Fitting an antibody to a helical site on formate dehydrogenase

How can one binder satisfy a surface that mixes greasy side chains, exposed backbone and charges of both signs? Nonpolar groups favor burial, while polar groups need new partners when they lose their water. That is the problem posed by this mostly helical site on a formate dehydrogenase sequence from Actinomycetota, possibly a single domain. All structures and outcomes here come from computer prediction, and no binding has been measured.

Target: MITERLVAMANQIALGVPDRRHVSEQVAVHLRSFWAPSMIDELAAYAPAHEGELQPEVLAALAVLRPQEVSHG

Starting antibody Fv: VH: QVQLVQSGAEVKKPGASVKVSCKASGYTDTNLYANWMRQAPGQGLEWMGWIVEIGNTETYADKFQGRVTFTLDTSISTAYMELSRLRSDDTAVYYCARPLDFSGDTVRLAIWGQGTLVTVSS VL: DVVMTQSPLSLPVTLGQPASISCRSSQSLLDSDGDNLLHWYLQKPGQSPQLLIYEASNRFSGVPDRFSGSGSGTDFTLKISRVEAEDVGVYYCMQNYDIPFTFGQGTKLEIK

A model of the two together, with the target as the first chain:
């Protein structure tokens, strides 16, 4: 899967959620239910350097699905 | 009861297209989605991709990219798979399948349709 | 693509005896949540596949407790404690860790 397609798909999912009060939660449920873990991993690895390309709700969903420990030196 | 009922068997000539339907019933959620697989006679199973109503998104296995199209008709709870430029090695039983629900379990292919035999012969 | 390799491919078994089927993947199927994205299906003669075991070890609803799954990472096993006549068919392992989702070649279980 090309990363550009994953970005586009995730953004389309977020924009398509009817209940605008729970978009990030519903994005997370959708990705967990349909996406292969490798697709989620790829998008989560891409997102930190490219946050402007993703809907805020996608970023929030990824934080839930792939919580990251940030090491500060 | 959750059920997926597919359209009947088809006989096609090489170069034609086929469109298989998969009607869903008995669901408690309103989202329509389907995975598609095929199985050539005497062979194993091969995943072709999926389509999901939310966001109107689809994913195709690379092998089928450019020849297969998935669509949904949500008014009749039906998913479709169309395979074009048919070859004799596309002869197979085609299946739709879906998760039971979205309750947090990651069971992807829990409910299967009965299968649709597509025979491609010259 | 993730390659799924089953053994044996043919499994004749006497009624009431145990059976064991191995499945190996070309890469780890263990996800970041600690779940193994490996599932077992039975395709009885003339039928569509039916889910038996999901995420390596969980029996699907309605599956008899004589079926059990084990393993992690790349090596997985399906066991039947006492084979019954209704267990005849082809068993497939399947991964949904990476697309394309892929199946093993199948293990045909027969009563001898």
């Amino acid at each position: 899967m090309i990363t550009e397609r994953l970005v586009a798909m995730a953004n389309q999912i977020a924009l398509g959620v009817p209940d605008r009060r729970h978009v990030s939660e519903q994005v997370a449920v959708h990705l967990r239910s349909f996406w292969a873990p490798s697709m989620i991993d790829e998008l989560a690895a891409y997102a930190p350097a490219h946050e402007g390309e993703l809907q805020p709700e996608v970023l929030a969903a990824l934080a839930v699905l792939r919580p990251q420990e940030v090491s500060h030196g | 009861q959750v059920q997926l009922v597919q359209s009947g068997a088809e006989v096609k000539k090489p170069g034609a297209s086929v469109k298989v339907s998969c009607k869903a019933s008995g669901y408690t959620d309103t989202n329509l989605y389907a995975n598609w697989m095929r199985q050539a006679p005497g062979q194993g199973l091969e995943w072709m991709g999926w389509i999901v109503e939310i966001g109107n998104t689809e994913t195709y296995a690379d092998k089928f990219q450019g020849r297969v199209t998935f669509t949904l008709d949500t008014s009749i709870s039906t998913a479709y798979m169309e395979l074009s430029r048919l070859r004799s090695d596309d002869t197979a039983v085609y299946y739709c399948a879906r998760p039971l629900d979205f309750s947090g379990d990651t069971v992807r292919l829990a409910i299967w349709g009965q299968g649709t035999l597509v025979t491609v012969s010259s | 693509d993730v390659v799924m390799t089953q053994s044996p491919l043919s499994l004749p078994v006497t009624l009431g005896q145990p059976a064991s089927i191995s499945c190996r993947s070309s890469q780890s199927l263990l996800d970041s949540d600690g779940d193994n994205l490996l599932h077992w299906y039975l395709q009885k003669p003339g039928q569509s596949p039916q889910l038996l075991i999901y995420e390596a070890s969980n029996r699907f609803s309605g599956v008899p407790d004589r079926f059990s799954g084990s393993g992690s990472g790349t090596d997985f096993t399906l066991k039947i404690s006492r084979v019954e006549a209704e267990d005849v068919g082809v068993y497939y392992c399947m991964q949904n860790y990476d697309i394309p989702f892929t199946f093993g070649q199948g293990t045909k279980l027969e009563i001898k």

Heavy and light chain residues carry the prefixes H: and L:, and target residues carry none. Numbering is sequential along each chain. Each design is made from, and compared with, the incumbent, the best design so far.

What happens with F to W at position H:102 and Y to L at position L:97?

Predicted binding is greatly reduced, and the start remains the incumbent. There, H:F102 rests against F34, while L:Y97 covers P37 and hydrogen bonds to S38 through its backbone. The variant cannot be placed reliably on the target, so its contacts offer no explanation.

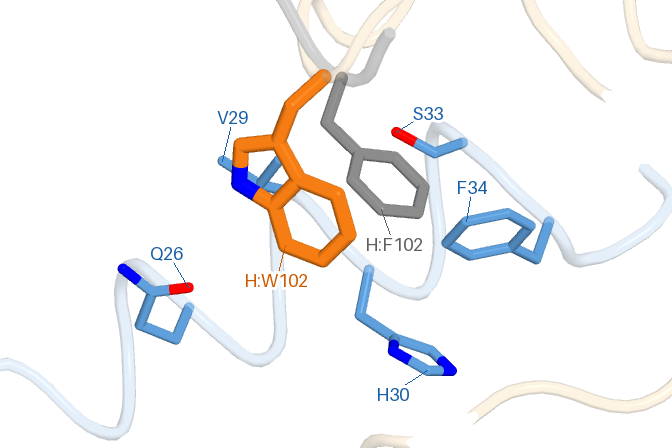
F to W at position H:102 near H30, S33 and F34, with the old side chain gray, the new one orange and target residues blue. Dashes in these pictures mark polar contacts in a single prediction; the discussion ignores those that don't recur across predictions.

What about G to S at position H:55 and T to I at position H:59?

Predicted binding is essentially unchanged, and neither is kept. The serine meets I13, which glycine only grazed, and isoleucine adds M9 to threonine's contact with M1. However, H:W50 loses W35 and H:V52 loses H30, so gains and losses may cancel.

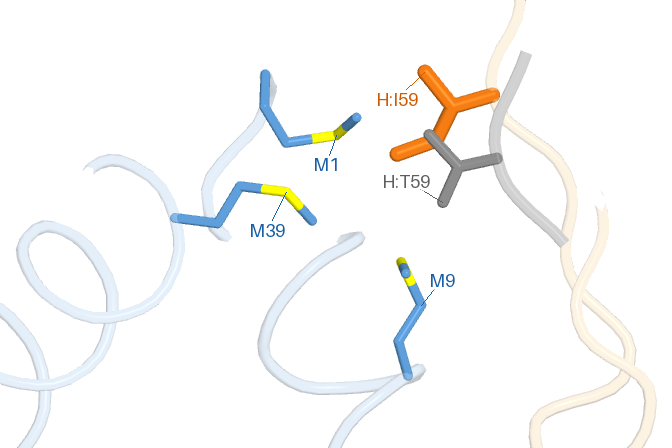
T to I at position H:59, with target M1, M9 and M39.

How do S to K at position L:32 and L to H at position L:37 fare?

They are predicted to be helpful, and both enter the incumbent. The serine hydrogen bonded to R66, whereas lysine forms salt bridges with D41 and E69, plausibly outweighing its closeness to the positive R66. Histidine lies against P37 as leucine did, and its share is unknown.

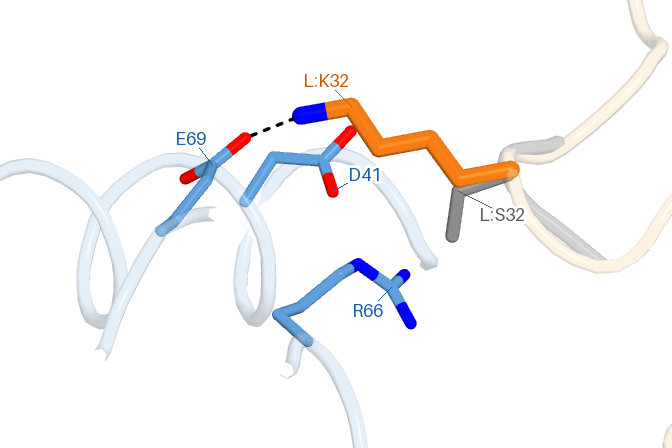
S to K at position L:32, with target D41, R66 and E69.

What follows from E to F at position H:58 and N to L at position L:96?

Predicted binding is improved, and both carry forward. The glutamate only skimmed R5 and M9, while H:F58 hydrogen bonds to R5 through its backbone. L:96 brushes A36 and P37 as before, but L:F101 now settles against A36. Since L:D33 loses a salt bridge to R32 and H:R108 a bond to the F34 backbone, the contacts explain the gain only partly.

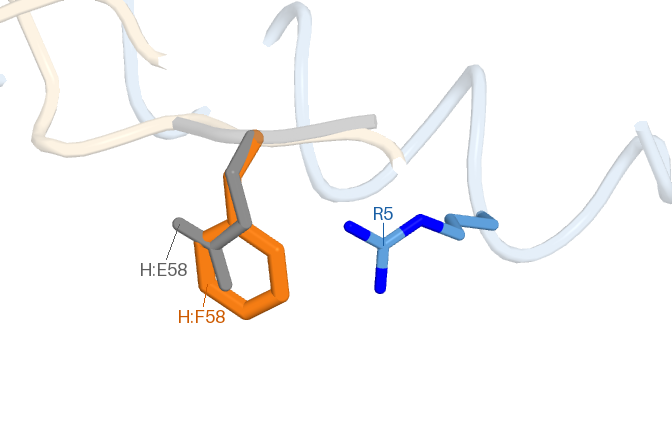
E to F at position H:58, beside target R5.

And T to A at position H:106 with R to W at position H:108?

This pair is predicted to be harmful and is dropped. Arginine donated hydrogen bonds to the backbone of S33 and W35, but tryptophan finds no lasting partner. Alanine's faint new touch on R32 and S33, and packing between H:V107 and S33, apparently cannot compensate.

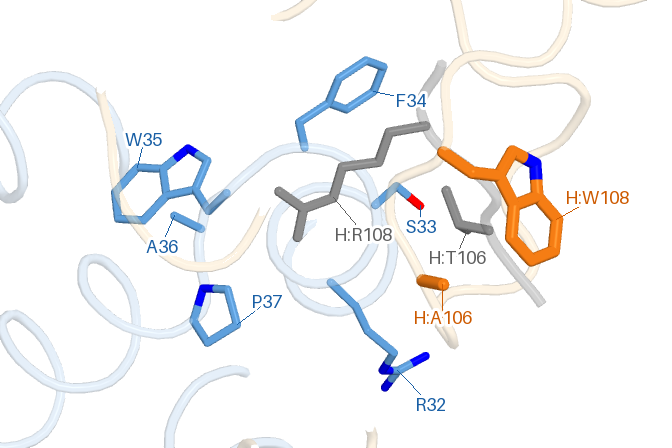
R to W at position H:108 and T to A at position H:106, with target R32 through P37.

What comes of H to Y at position L:37 and F to Y at position L:101?

Predicted binding is improved, making this design the incumbent. L:Y37 still lies on P37, and L:Y101 trades packing against A36 for a light touch along F34, W35 and A36. The benefit may be indirect: L:Y97 gains a hydrogen bond to D41, although H:I54 loses I13 and L:D33 its salt bridge to R66.

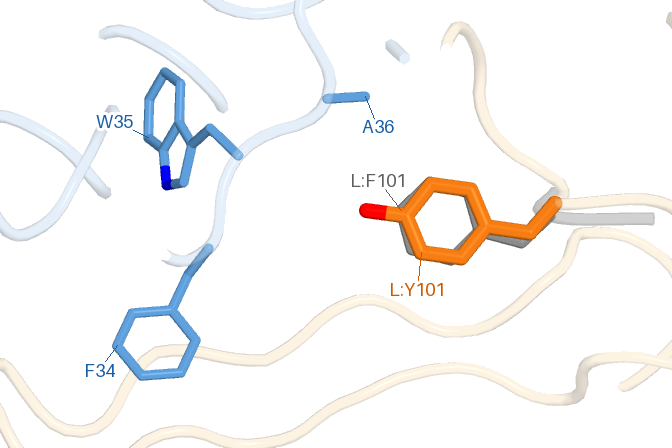
F to Y at position L:101, with target F34, W35 and A36.

What do Y to N at position H:33 and S to T at position H:103 do?

They are predicted to be harmless but bring no gain, so the incumbent stands. Asparagine still meets F34, suggesting that a ring is dispensable at H:33 in this setting. Neither serine nor threonine at H:103 holds a target contact.

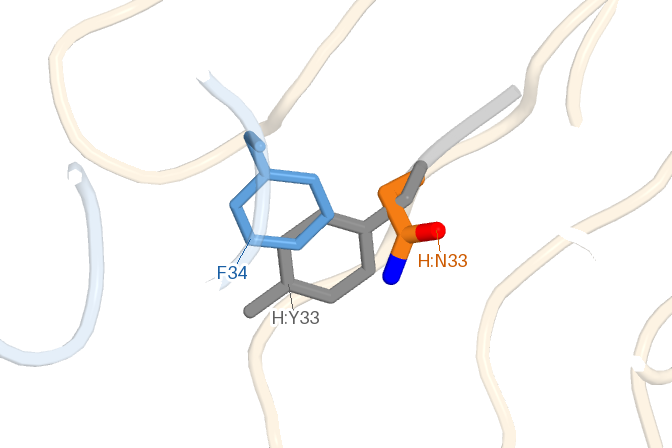
Y to N at position H:33, beside target F34.

What if Y to N at position H:33 comes with L to N at position L:96?

Predicted binding is reduced, and the pair is set aside. Both positions keep their contacts, but L:Y97 loses its packing against S38 and its bond to D41. Because H:N33 was tolerated before, suspicion falls on L:96, where leucine may help position its neighbor.

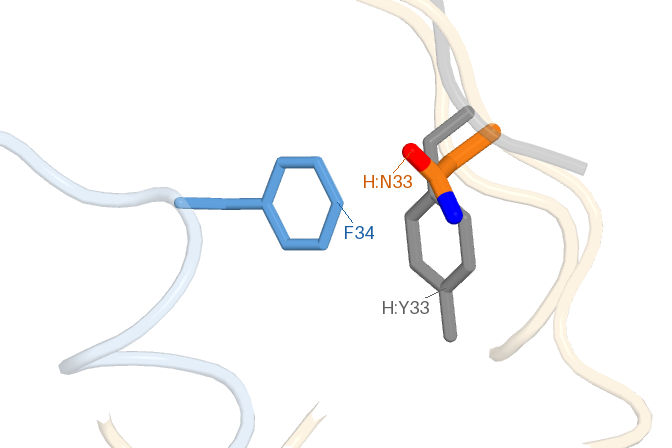
Y to N at position H:33 in this design, with target F34.

How does S to T at position H:103 combine with R to A at position H:108?

The combination is predicted to be harmful and is not kept. H:103 stays out of contact. Alanine cannot reproduce arginine's bonds to the backbone of R32, S33 and W35 or its packing against F34. That loss is the likely cause, as H:T103 was tolerated earlier.

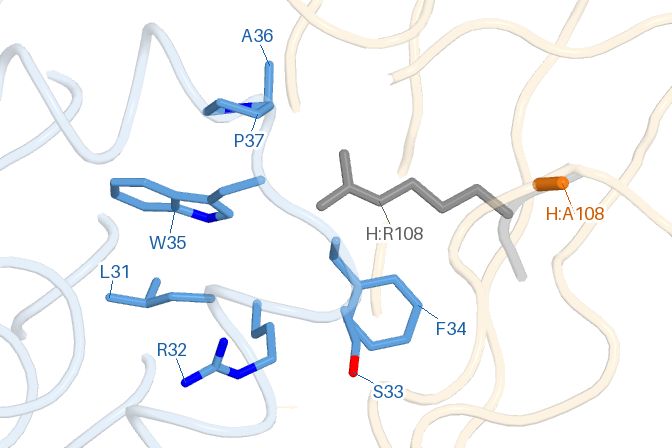
R to A at position H:108, with target L31 through P37.

What about Y to N at position H:33 alongside R to A at position H:108?

Predicted binding is sharply reduced, so the incumbent stays. H:N33 still touches F34, but arginine's contacts vanish again, as does the bond from L:Y97 to D41. The steeper fall suggests that tyrosine at H:33 matters more once arginine no longer helps enclose F34.

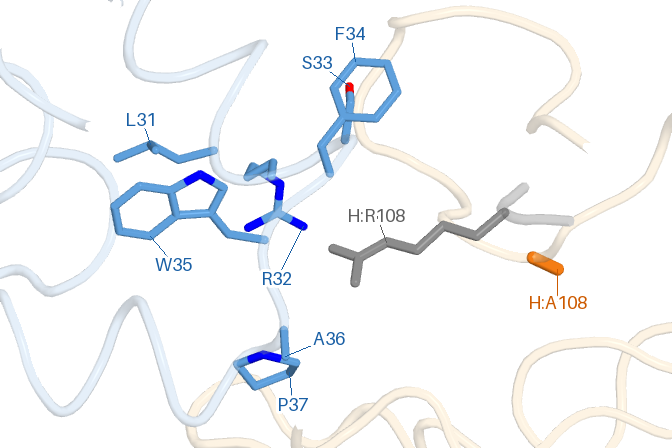
R to A at position H:108 in this design, near target R32, S33, F34 and W35.

What results from R to K at position H:108 and Y to W at position L:97?

The design is discarded, with predicted binding reduced. Lysine lies against S33 and F34 but retains only the backbone bond to W35. Tryptophan preserves the bonds to S38 but loses the one to D41, and L:K32 also parts from D41. Similar charge or aromaticity seems insufficient, though either change could be responsible.

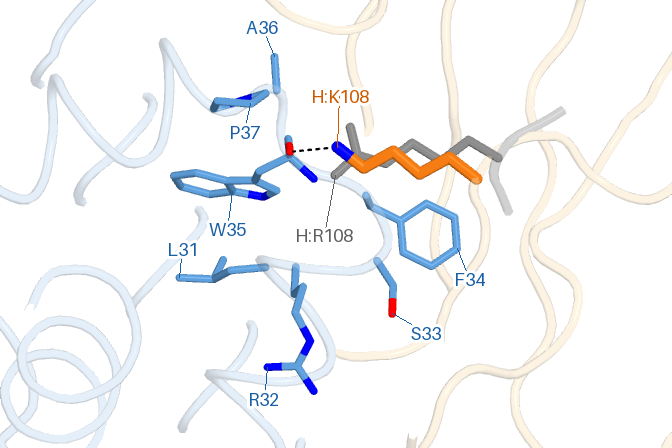
R to K at position H:108, with target L31 through P37.

How do I to Y at position H:54 and I to L at position L:99 turn out?

They are predicted to be very harmful, and neither is retained. Tyrosine adds P18 to isoleucine's contacts with V17 and H30, but neighboring H:G55 loses its backbone bond to Q12, perhaps because the ring shifts the loop. L:L99 keeps M39 and lets go of M1.

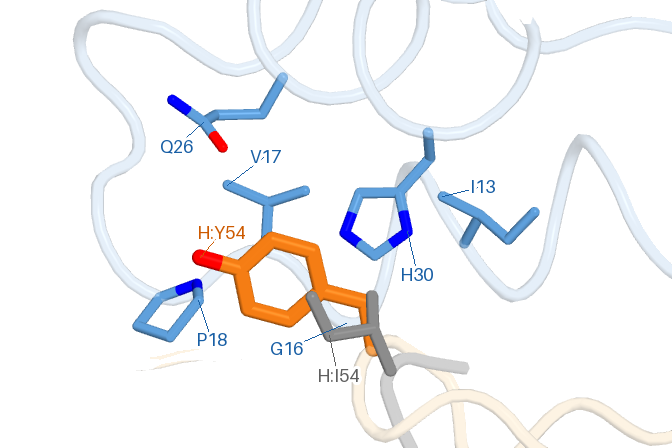
I to Y at position H:54, near target V17, P18 and H30.

What is the effect of G to R at position H:55 and F to P at position H:102?

Predicted binding is reduced, leaving the incumbent in place. Arginine lies along Q12 and G16 without glycine's backbone bond to Q12, and proline scarcely reaches F34, which phenylalanine covered. Either loss could account for the result.

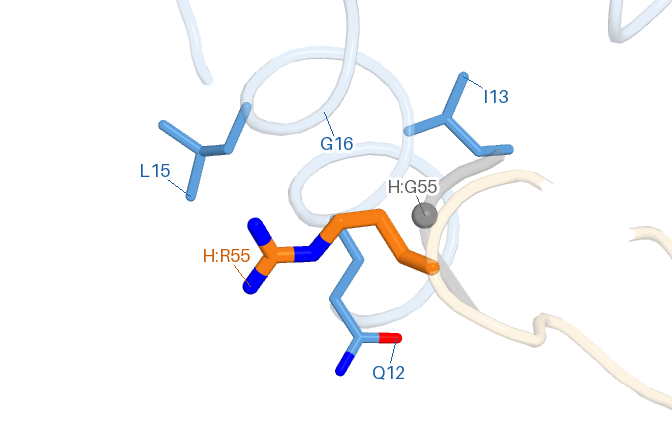
G to R at position H:55, with target Q12, I13, L15 and G16.

And F to Q at position H:58 with Y to M at position L:101?

This pair is predicted to be strongly harmful and is dropped. Glutamine grazes M9 but no longer R5, and methionine gives up tyrosine's light touch on F34 through A36. Such faint contacts hardly explain the fall. Wider shifts may contribute, since H:G55 loses its bond to Q12 and H:T106 its packing against S33.

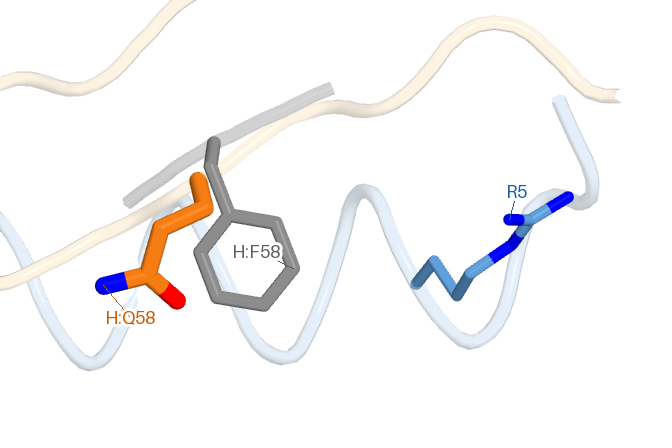
F to Q at position H:58, beside target R5.

What happens with T to M at position H:57 and Y to H at position L:101?

Predicted binding is greatly reduced, and neither is kept. Methionine retains M9 and I13 but exchanges Q12 for H30, while histidine brushes only A36. The bond from H:G55 to Q12 disappears again. Crowding at H:57 or the smaller ring at L:101 could be responsible.

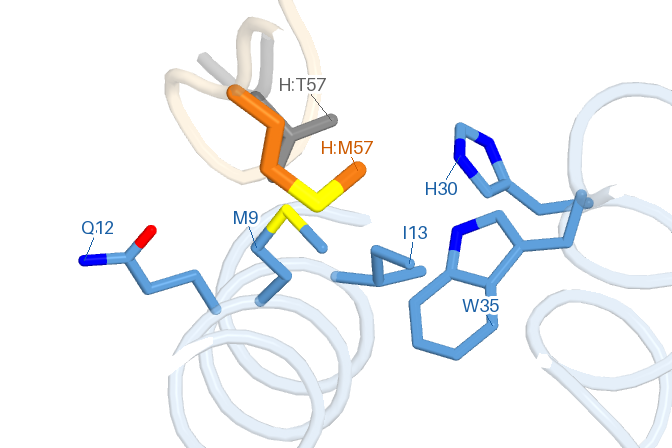
T to M at position H:57, with target M9, Q12, I13 and H30.

Which design is best overall?

It is the one carrying H:F58, L:K32, L:Y37, L:L96 and L:Y101. Its interface is confidently modelled, and predicted binding is greatly improved over the start.

Final design: VH: QVQLVQSGAEVKKPGASVKVSCKASGYTDTNLYANWMRQAPGQGLEWMGWIVEIGNTFTYADKFQGRVTFTLDTSISTAYMELSRLRSDDTAVYYCARPLDFSGDTVRLAIWGQGTLVTVSS VL: DVVMTQSPLSLPVTLGQPASISCRSSQSLLDKDGDNYLHWYLQKPGQSPQLLIYEASNRFSGVPDRFSGSGSGTDFTLKISRVEAEDVGVYYCMQLYDIPYTFGQGTKLEIK

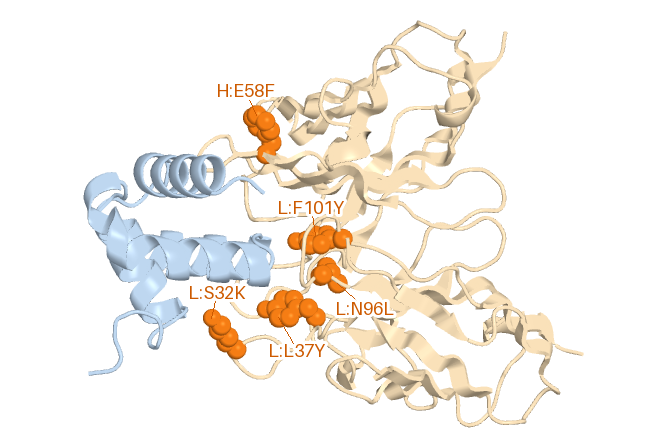
The final complex, with the target pale blue, the binder pale orange and side chains that differ from the start as orange spheres.

What does this target want from a binder?

The predictions favor arginine at H:108, whose branched tip can bond to the backbone of R32, S33 and W35, with H:Y33, H:V52, H:P99 and H:F102 around F34. They favor nonpolar cover for M1, W35 and M39 from H:W50 and L:I99, and a compact run of H:I54, H:G55 and H:T57 that preserves the backbone bond to Q12. In the light chain, they favor tyrosines at L:37 and L:97 over P37, hydrogen bonds from L:Y97 and L:D98 to S38, and lysine at L:32 facing D41 and E69.

They disfavor replacing H:R108, even with lysine, adding bulk at H:54 or H:57, and putting tryptophan or proline at H:102. Designs that replace H:F58, L:L96 or L:Y101 also fare worse, although these residues make little direct contact. Because the changes come in pairs, each preference for a single position remains an inference.